# A minibinder for a helical face of cyclic pyranopterin monophosphate synthase

## The site

The chemical problem at this site is to cover a nonpolar helical face while accommodating the charges around it. The target, bacterial cyclic pyranopterin monophosphate synthase, presents alanine, valine and larger aliphatic side chains among lysines and aspartates, with a loop on one side and strands on another. All structures and binding effects here are computed predictions and may be mistaken.

Target sequence: MSQFSHLTEKGELHMVDVSEKLDTERVAIAKAEVIFPEEIYPQIISQDIPKGDFLACAKVAGILAAKKTPELIPLCHPLPITKIDIEFKFIPEKFAIEVTGKVKTVAKTGVEMEALIATSIAALTIYDMCKSLHKGIKITDIRLIYKSGGKSGELILEEKV

Starting binder, 77 residues: GLYEQIEQILEMIIKFDPNADEEDAEYLIREGVKEVLKNNGIDDEEIEEELIKEAMKAFIEMMKENGNEDFTFKSLR

Co-folded model of the target and the binder:
Amino acid sequence: MSQFSHLTEKGELHMVDVSEKLDTERVAIAKAEVIFPEEIYPQIISQDIPKGDFLACAKVAGILAAKKTPELIPLCHPLPITKIDIEFKFIPEKFAIEVTGKVKTVAKTGVEMEALIATSIAALTIYDMCKSLHKGIKITDIRLIYKSGGKSGELILEEKV
Amino acid sequence: GLYEQIEQILEMIIKFDPNADEEDAEYLIREGVKEVLKNNGIDDEEIEEELIKEAMKAFIEMMKENGNEDFTFKSLR
């Protein structure tokens, strides 16, 4: 526990080191793709799904998951998330939905894991709500595309579209 | 329809975060209702706000049924 909890007599020193950092605005953006078999994609675009509004459910699930990131990723610390945006874009030429998760906080650490978790759980929720139509649905390409804030500054891995 | 879709959102919130404070719950309800309306082609701020308020009232009743008799939203006062 000492490395995790700063349990030496110096656990307070780790807290002091972190408390000396200034809170800054931190942004992270992640993306994923949900790819559908061609034969069911017309139902996906029309949003004619037996389990209901799968995009609204995915958005809510992703927001919930971002708030629960410290419970899911053991080494992540709780952060005061100020905004969570989840957007969906249909990509007909790929029979896909692109999921984009953007998370913002004002904190001493970044929100990359929160963005990745939000995006991943939103994608999984789409899968779960659509899987009765076809078992061949795929989730792919979960990745960070942007972060800003902190000493590292801005990191652009892909252009935001 | 819309009301069933919104009720589904409310059930998700209670199931996954039964101890959500009122600010978190309101945020989730607002985002869920906005997405339901968007996906049904409804772009009307008055309808949106009315449905959000109705959803929040329904959520209070669902929380009472779940044992949380005192739950409420400050924005409905």
């Amino acid at each position: 526990m000492s490395q995790f909890s700063h349990l030496t007599e110096k656990g307070e020193l780790h807290m002091v080191d972190v408390s000396e950092k200034l809170d800054t605005e931190r942004v992270a953006i992640a993306k994923a793709e949900v790819i559908f078999p061609e034969e069911i994609y017309p139902q996906i675009i029309s949003q004619d799904i037996p389990k209901g509004d799968f995009l609204a459910c995915a958005k809510v699930a992703g927001i919930l998951a971002a708030k629960k990131t410290p419970e899911l990723i053991p080494l992540c610390h709780p952060l005061p998330i100020t905004k969570i945006d989840i957007e969906f874009k249909f990509i007909p030429e790929k029979f896909a939905i692109e999921v984009t998760g953007k998370v913002k906080t004002v904190a001493k650490t970044g929100v990359e894991m929160e963005a990745l978790i939000a995006t991943s759980i939103a994608a999984l929720t789409i899968y779960d709500m659509c899987k009765s139509l076809h078992k061949g649905i795929k989730i792919t390409d979960i990745r960070l595309i942007y972060k800003s804030g902190g000493k590292s500054g801005e990191l652009i891995l892909e252009e935001k579209v | 329809g819309l009301y069933e879709q919104i009720e589904q959102i409310l059930e998700m919130i209670i199931k996954f975060d039964p101890n959500a404070d009122e600010e978190d719950a309101e945020y989730l309800i607002r985002e869920g209702v906005k997405e339901v309306l968007k996906n049904n082609g409804i772009d009307d701020e008055e309808i949106e706000e009315e449905l959000i308020k109705e959803a929040m009232k329904a959520f209070i009743e669902m929380m009472k049924e779940n044992g949380n008799e005192d739950f409420t939203f400050k924005s409905l006062r």

The binder lays two helices on the site. Helix 1 meets target A56, C57, V60, A61 and L64, while helix 2 runs along K59, I63 and K67 and reaches strand residues I84 and F88. Each variant mutates the binder and is compared with the baseline, the best design up to that point.

## Helix 2 and the middle of helix 1

Were the binder to take on Y27→L + E35→M, the predicted result would be a loss of binding. Leucine at 27 still meets target I63 but cannot make tyrosine's hydrogen bond to the I84 backbone. Methionine at 35 keeps A56, K59 and F88 and adds L55, but gives up the salt bridge to K59. Either polar loss could be responsible, and the baseline stands.

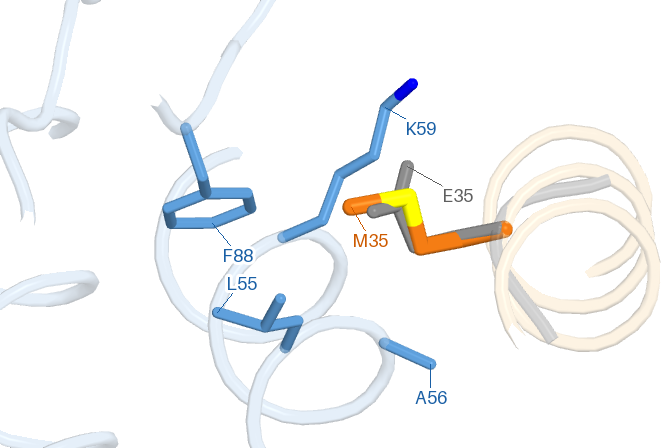
E35→M beside target L55, A56, K59 and F88, with the old side chain in gray, the new one in orange and target residues in blue. Each close-up shows one of several predicted models, with close polar atoms joined by dashes; the description keeps to bonds found in a majority of the models.

With E31→D, the binder is expected to bind much less readily. In the baseline, E31 on helix 2 lies against target I63 and forms a salt bridge with K59. Aspartate keeps the charge but is a methylene shorter, so reach may matter. The variant cannot be placed reliably on the target, leaving its contacts unknown.

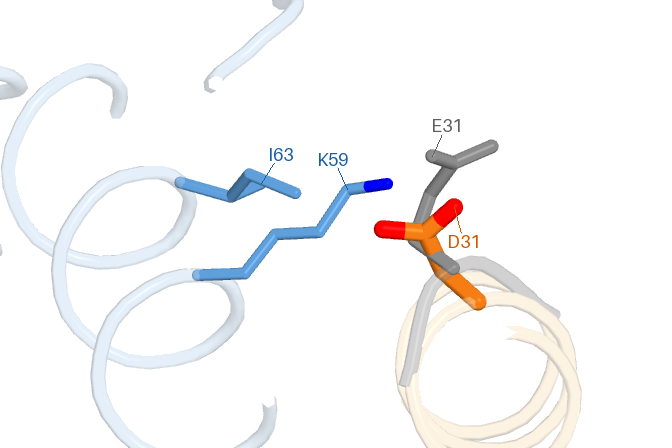
E31→D with target K59 and I63.

Swapping in M12→Q leaves a weaker predicted binder. Methionine on helix 1 covers target C57, V60 and A61. Glutamine retains C57 and V60 and hydrogen-bonds to the C57 backbone, but loses A61. The new bond probably does not repay the cost of removing water from an amide on this nonpolar patch.

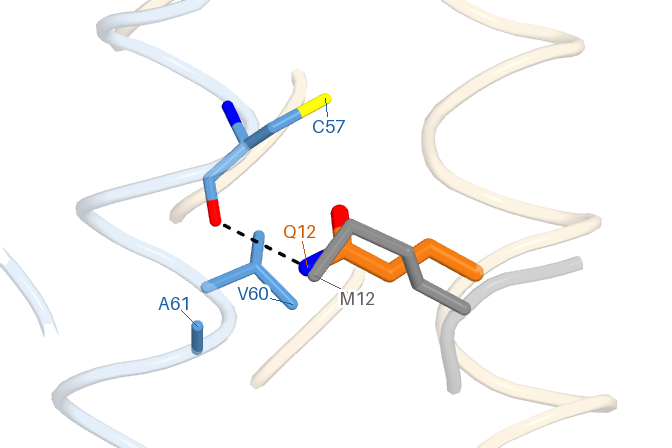
M12→Q with target C57, V60 and A61.

Y27→H brings a predicted loss of binding. Histidine only grazes target I63, K67 and I84, whereas tyrosine rests on I63 and bonds to the I84 backbone. The smaller ring seems too short for either role. Leucine also lacks that bond, which suggests that tyrosine's length and hydroxyl are useful here.

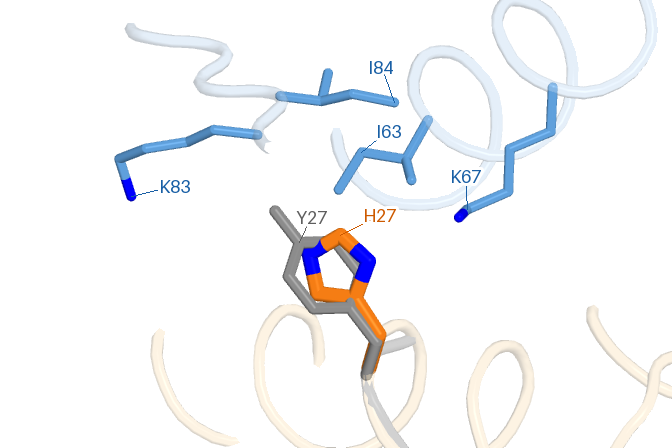
Y27→H with target I63, K67, K83 and I84.

Carrying E31→L + N40→V, the binder is predicted to bind far less readily. Leucine removes the carboxylate that pairs with target K59, and valine replaces a helix 2 asparagine that only brushes D53. No dependable model of the complex emerges. The more extensive original contacts make position 31 the likelier cause, although the mutations are not separated.

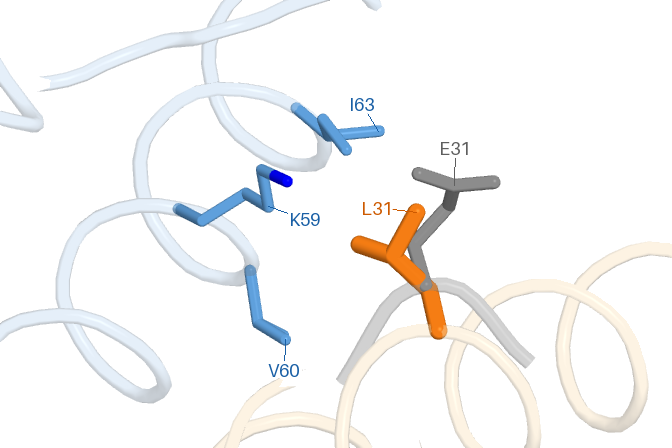
E31→L with target K59, V60 and I63.

Swapping in E35→Q leaves predicted binding about as it was. Glutamine loses the salt bridge to target K59, yet keeps A56, K59 and F88 and adds L55. In this background the charge appears dispensable when the side chain keeps its length and shape. With no clear gain, the baseline retains E35.

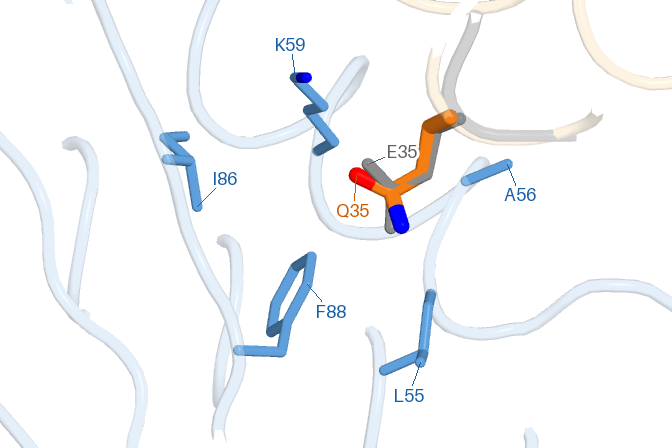
E35→Q with target L55, A56, K59, I86 and F88.

## Helix 1 and its surroundings

With F16→M, the predicted result is an improvement in binding. Phenylalanine, near the end of helix 1, rests on target L64. Methionine keeps that contact and reaches A61, and its backbone hydrogen-bonds to K68. A flexible, unbranched chain may follow this surface better than a rigid ring. M16 enters the baseline.

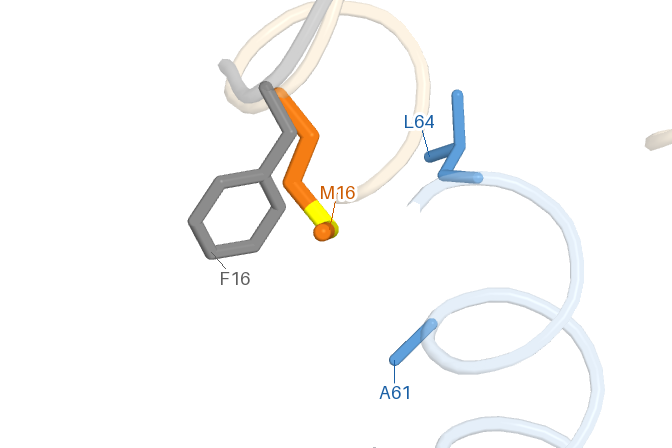
F16→M with target A61 and L64.

Given Q5→D + V36→I + N40→K, the binder is expected to bind more readily. On helix 2, isoleucine settles against target D53 and A56, which valine only skims, a plausible source of the gain. Position 40 has no lasting target contact before or after. On helix 1, D5 stays against D53 as glutamine did, but now brings like charges together, and elsewhere binder E31 loses its packing against K59. No single mutation can be credited, and all three are carried forward.

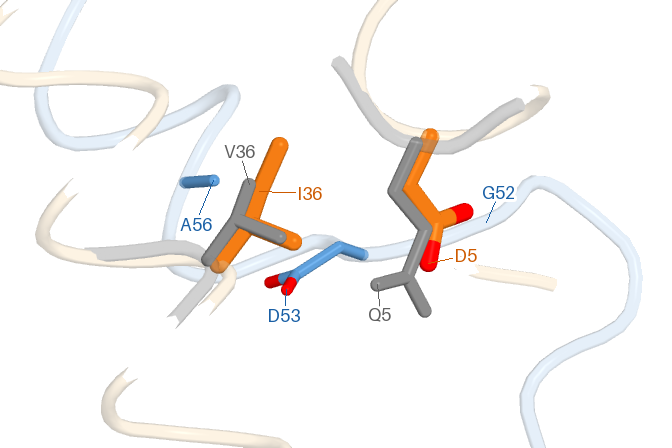
Q5→D + V36→I with target G52, D53 and A56.

Swapping in M12→L + A20→I gives a stronger predicted binder. Leucine keeps position 12 nonpolar against target C57 and V60, though it loses A61. In the binder's loop, I20 lightly touches L64 where alanine had no steady contact, while binder D17 slips off L64. These contacts do not readily explain the gain. Both mutations join the baseline.

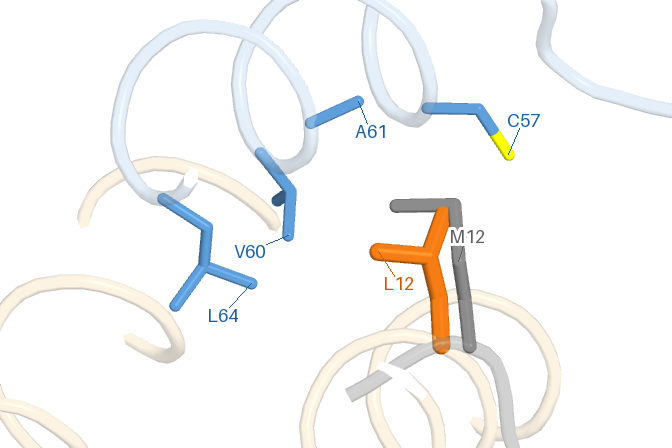
M12→L with target C57, V60, A61 and L64.

Were the binder to take on Q8→H + E31→I, predicted binding would decline. Histidine keeps target C57 but loses glutamine's hydrogen bond to the K51 backbone. Isoleucine at 31 trades I63 for K59 and removes a negative charge near D85. Binder Y27 also loses I63, and E35 loses L55. New contacts from binder D5 to the D53 backbone and from I9 to C57 apparently fail to compensate.

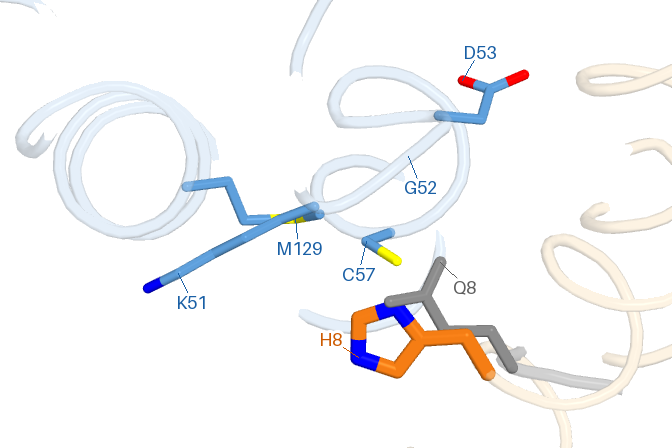
Q8→H with target K51, G52, D53, C57 and M129.

With I9→N, the binder is modelled as binding less readily. Isoleucine on helix 1 spans target A56 and V60, whereas asparagine meets only A56. Binder D5 gains a hydrogen bond to the D53 backbone, but this seems a poor exchange for hydrophobic cover over V60.

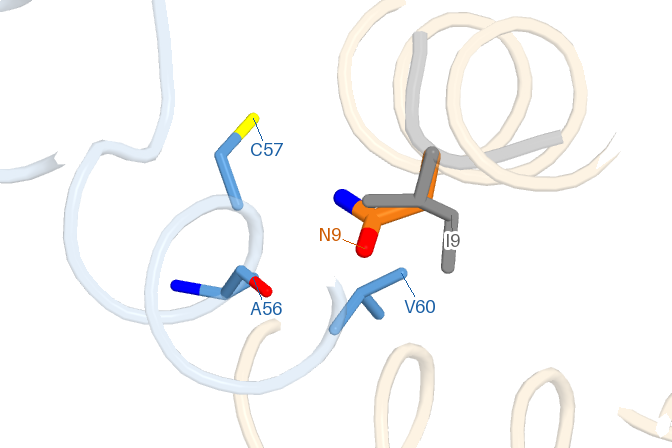
I9→N with target A56, C57 and V60.

Introducing I9→L + I13→D + D17→G leaves a much weaker predicted binder. L9 keeps target A56 and V60 and adds C57, and loop position 17 stays marginal to L64. Aspartate at 13, however, largely abandons the contact that isoleucine makes with V60. Binder L12 loses V60 too, and E35 loses L55, although E31 regains K59. A carboxylate beside the nonpolar face is the most plausible cause, but it is not tested alone.

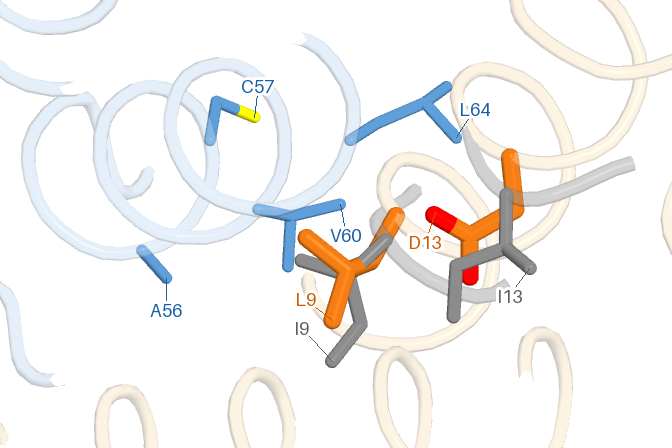
I9→L + I13→D with target A56, C57, V60 and L64.

## Along helix 2

E35→D results in a large predicted loss of binding. Aspartate still touches target A56 and K59 but loses L55, F88 and the salt bridge. Elsewhere, binder I13 leaves V60 and I9 gains C57. Since neutral glutamine is tolerated in the starting design, length appears to matter more than charge at position 35.

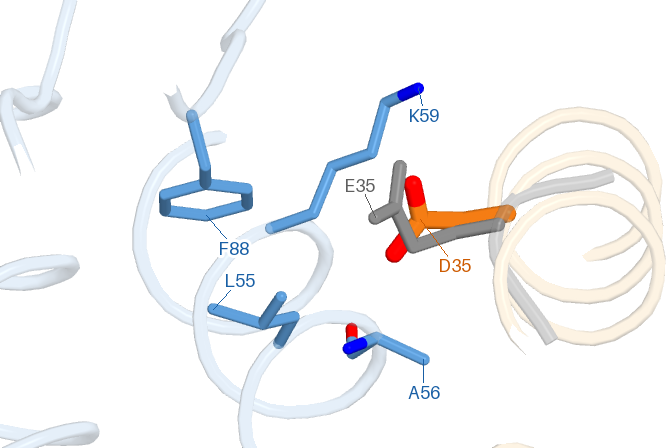
E35→D with target L55, A56, K59 and F88.

Bearing D24→N + E31→D + E35→V, the binder is expected to bind far less readily. N24 reduces the salt bridge with target K67 to a hydrogen bond. D31 forms a salt bridge with K59 but leaves I63, and V35 loses both F88 and its own bridge to K59. Binder I13 and L28 also lose V60, and N39 loses its packing against D53. The causes are mixed, but the result again suggests that shorter side chains suit 31 and 35 poorly, even when K59 has a partner.

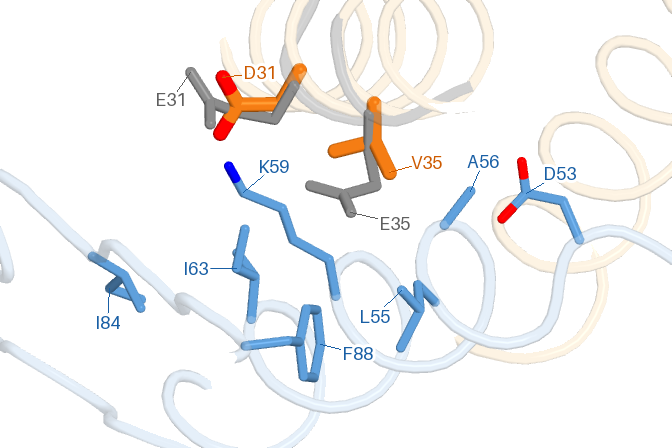
E31→D + E35→V with target D53, L55, A56, K59, I63, I84 and F88.

Swapping in L28→A leaves a stronger predicted binder. Leucine presses on target V60, I63 and L64, while alanine only grazes V60 and L64. Helix 1 gains contacts in return: binder I9 meets C57, L12 meets A61 and I13 meets L64, although I36 on helix 2 loses D53. Removing bulk from helix 2 may let the neighbouring helix sit closer. A28 enters the baseline.

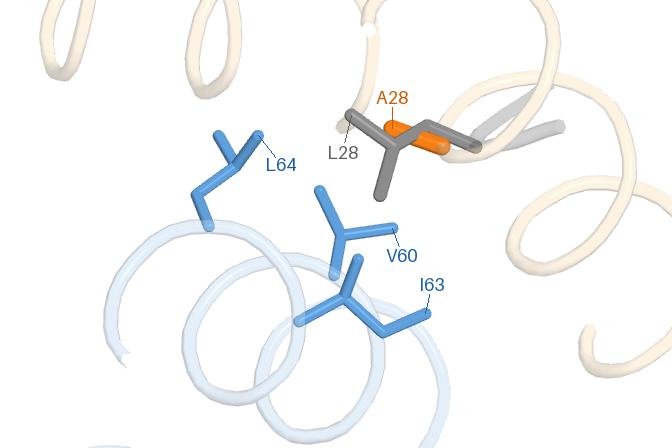
L28→A with target V60, I63 and L64.

Were the binder to take on D5→E + A28→L + I36→V, the predicted result would be a loss of binding. E5 keeps the like-charge contact with target D53, and V36 has only a slight hold on A56. L28 recovers V60, I63 and L64, and binder E31 regains its bridge to K59, but L12 loses A61 and I13 loses L64. This reversal supports crowding by L28, though the other mutations may contribute. The baseline stands.

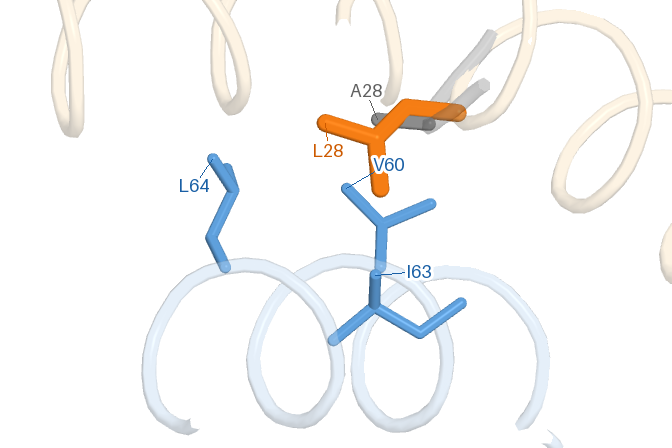
A28→L with target V60, I63 and L64.

## The complete interface

The best design carries Q5→D + M12→L + F16→M + A20→I + L28→A + V36→I + N40→K. It is predicted to bind far better than the start, with a confidently modelled interface.

Final binder: GLYEDIEQILELIIKMDPNIDEEDAEYAIREGVKEILKNKGIDDEEIEEELIKEAMKAFIEMMKENGNEDFTFKSLR

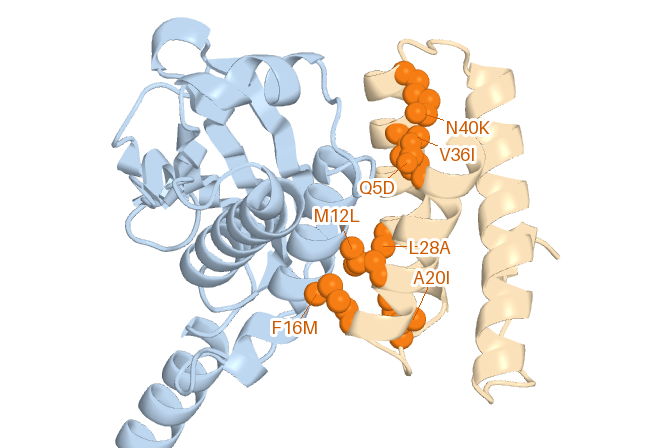
The final complex, with the target in pale blue, the binder in pale orange and side chains that differ from the start as orange spheres.

The predictions favor continuous nonpolar cover of target A56, C57, V60, A61 and L64 by binder I9, L12, I13 and M16, with methionine preferred to phenylalanine at 16. They also favor alanine over leucine at 28, which appears to make room for those helix 1 contacts.

At the margins, they favor side chains with enough reach: tyrosine at 27 for the target I84 backbone, glutamate at 31 alongside I63, and glutamate or glutamine at 35 extending to L55 and F88. The best design also retains Q8 bonded to the target K51 backbone, D24 paired with K67, N39 bonded to D53 and I36 against A56, though none is tested alone. It tolerates like charges near target D53 and D85, which is no evidence that they help.

The changes to avoid, on these predictions, are polar residues at 9 and 12, probably a charge at 13, shorter side chains at 27, 31 or 35, and renewed bulk at 28.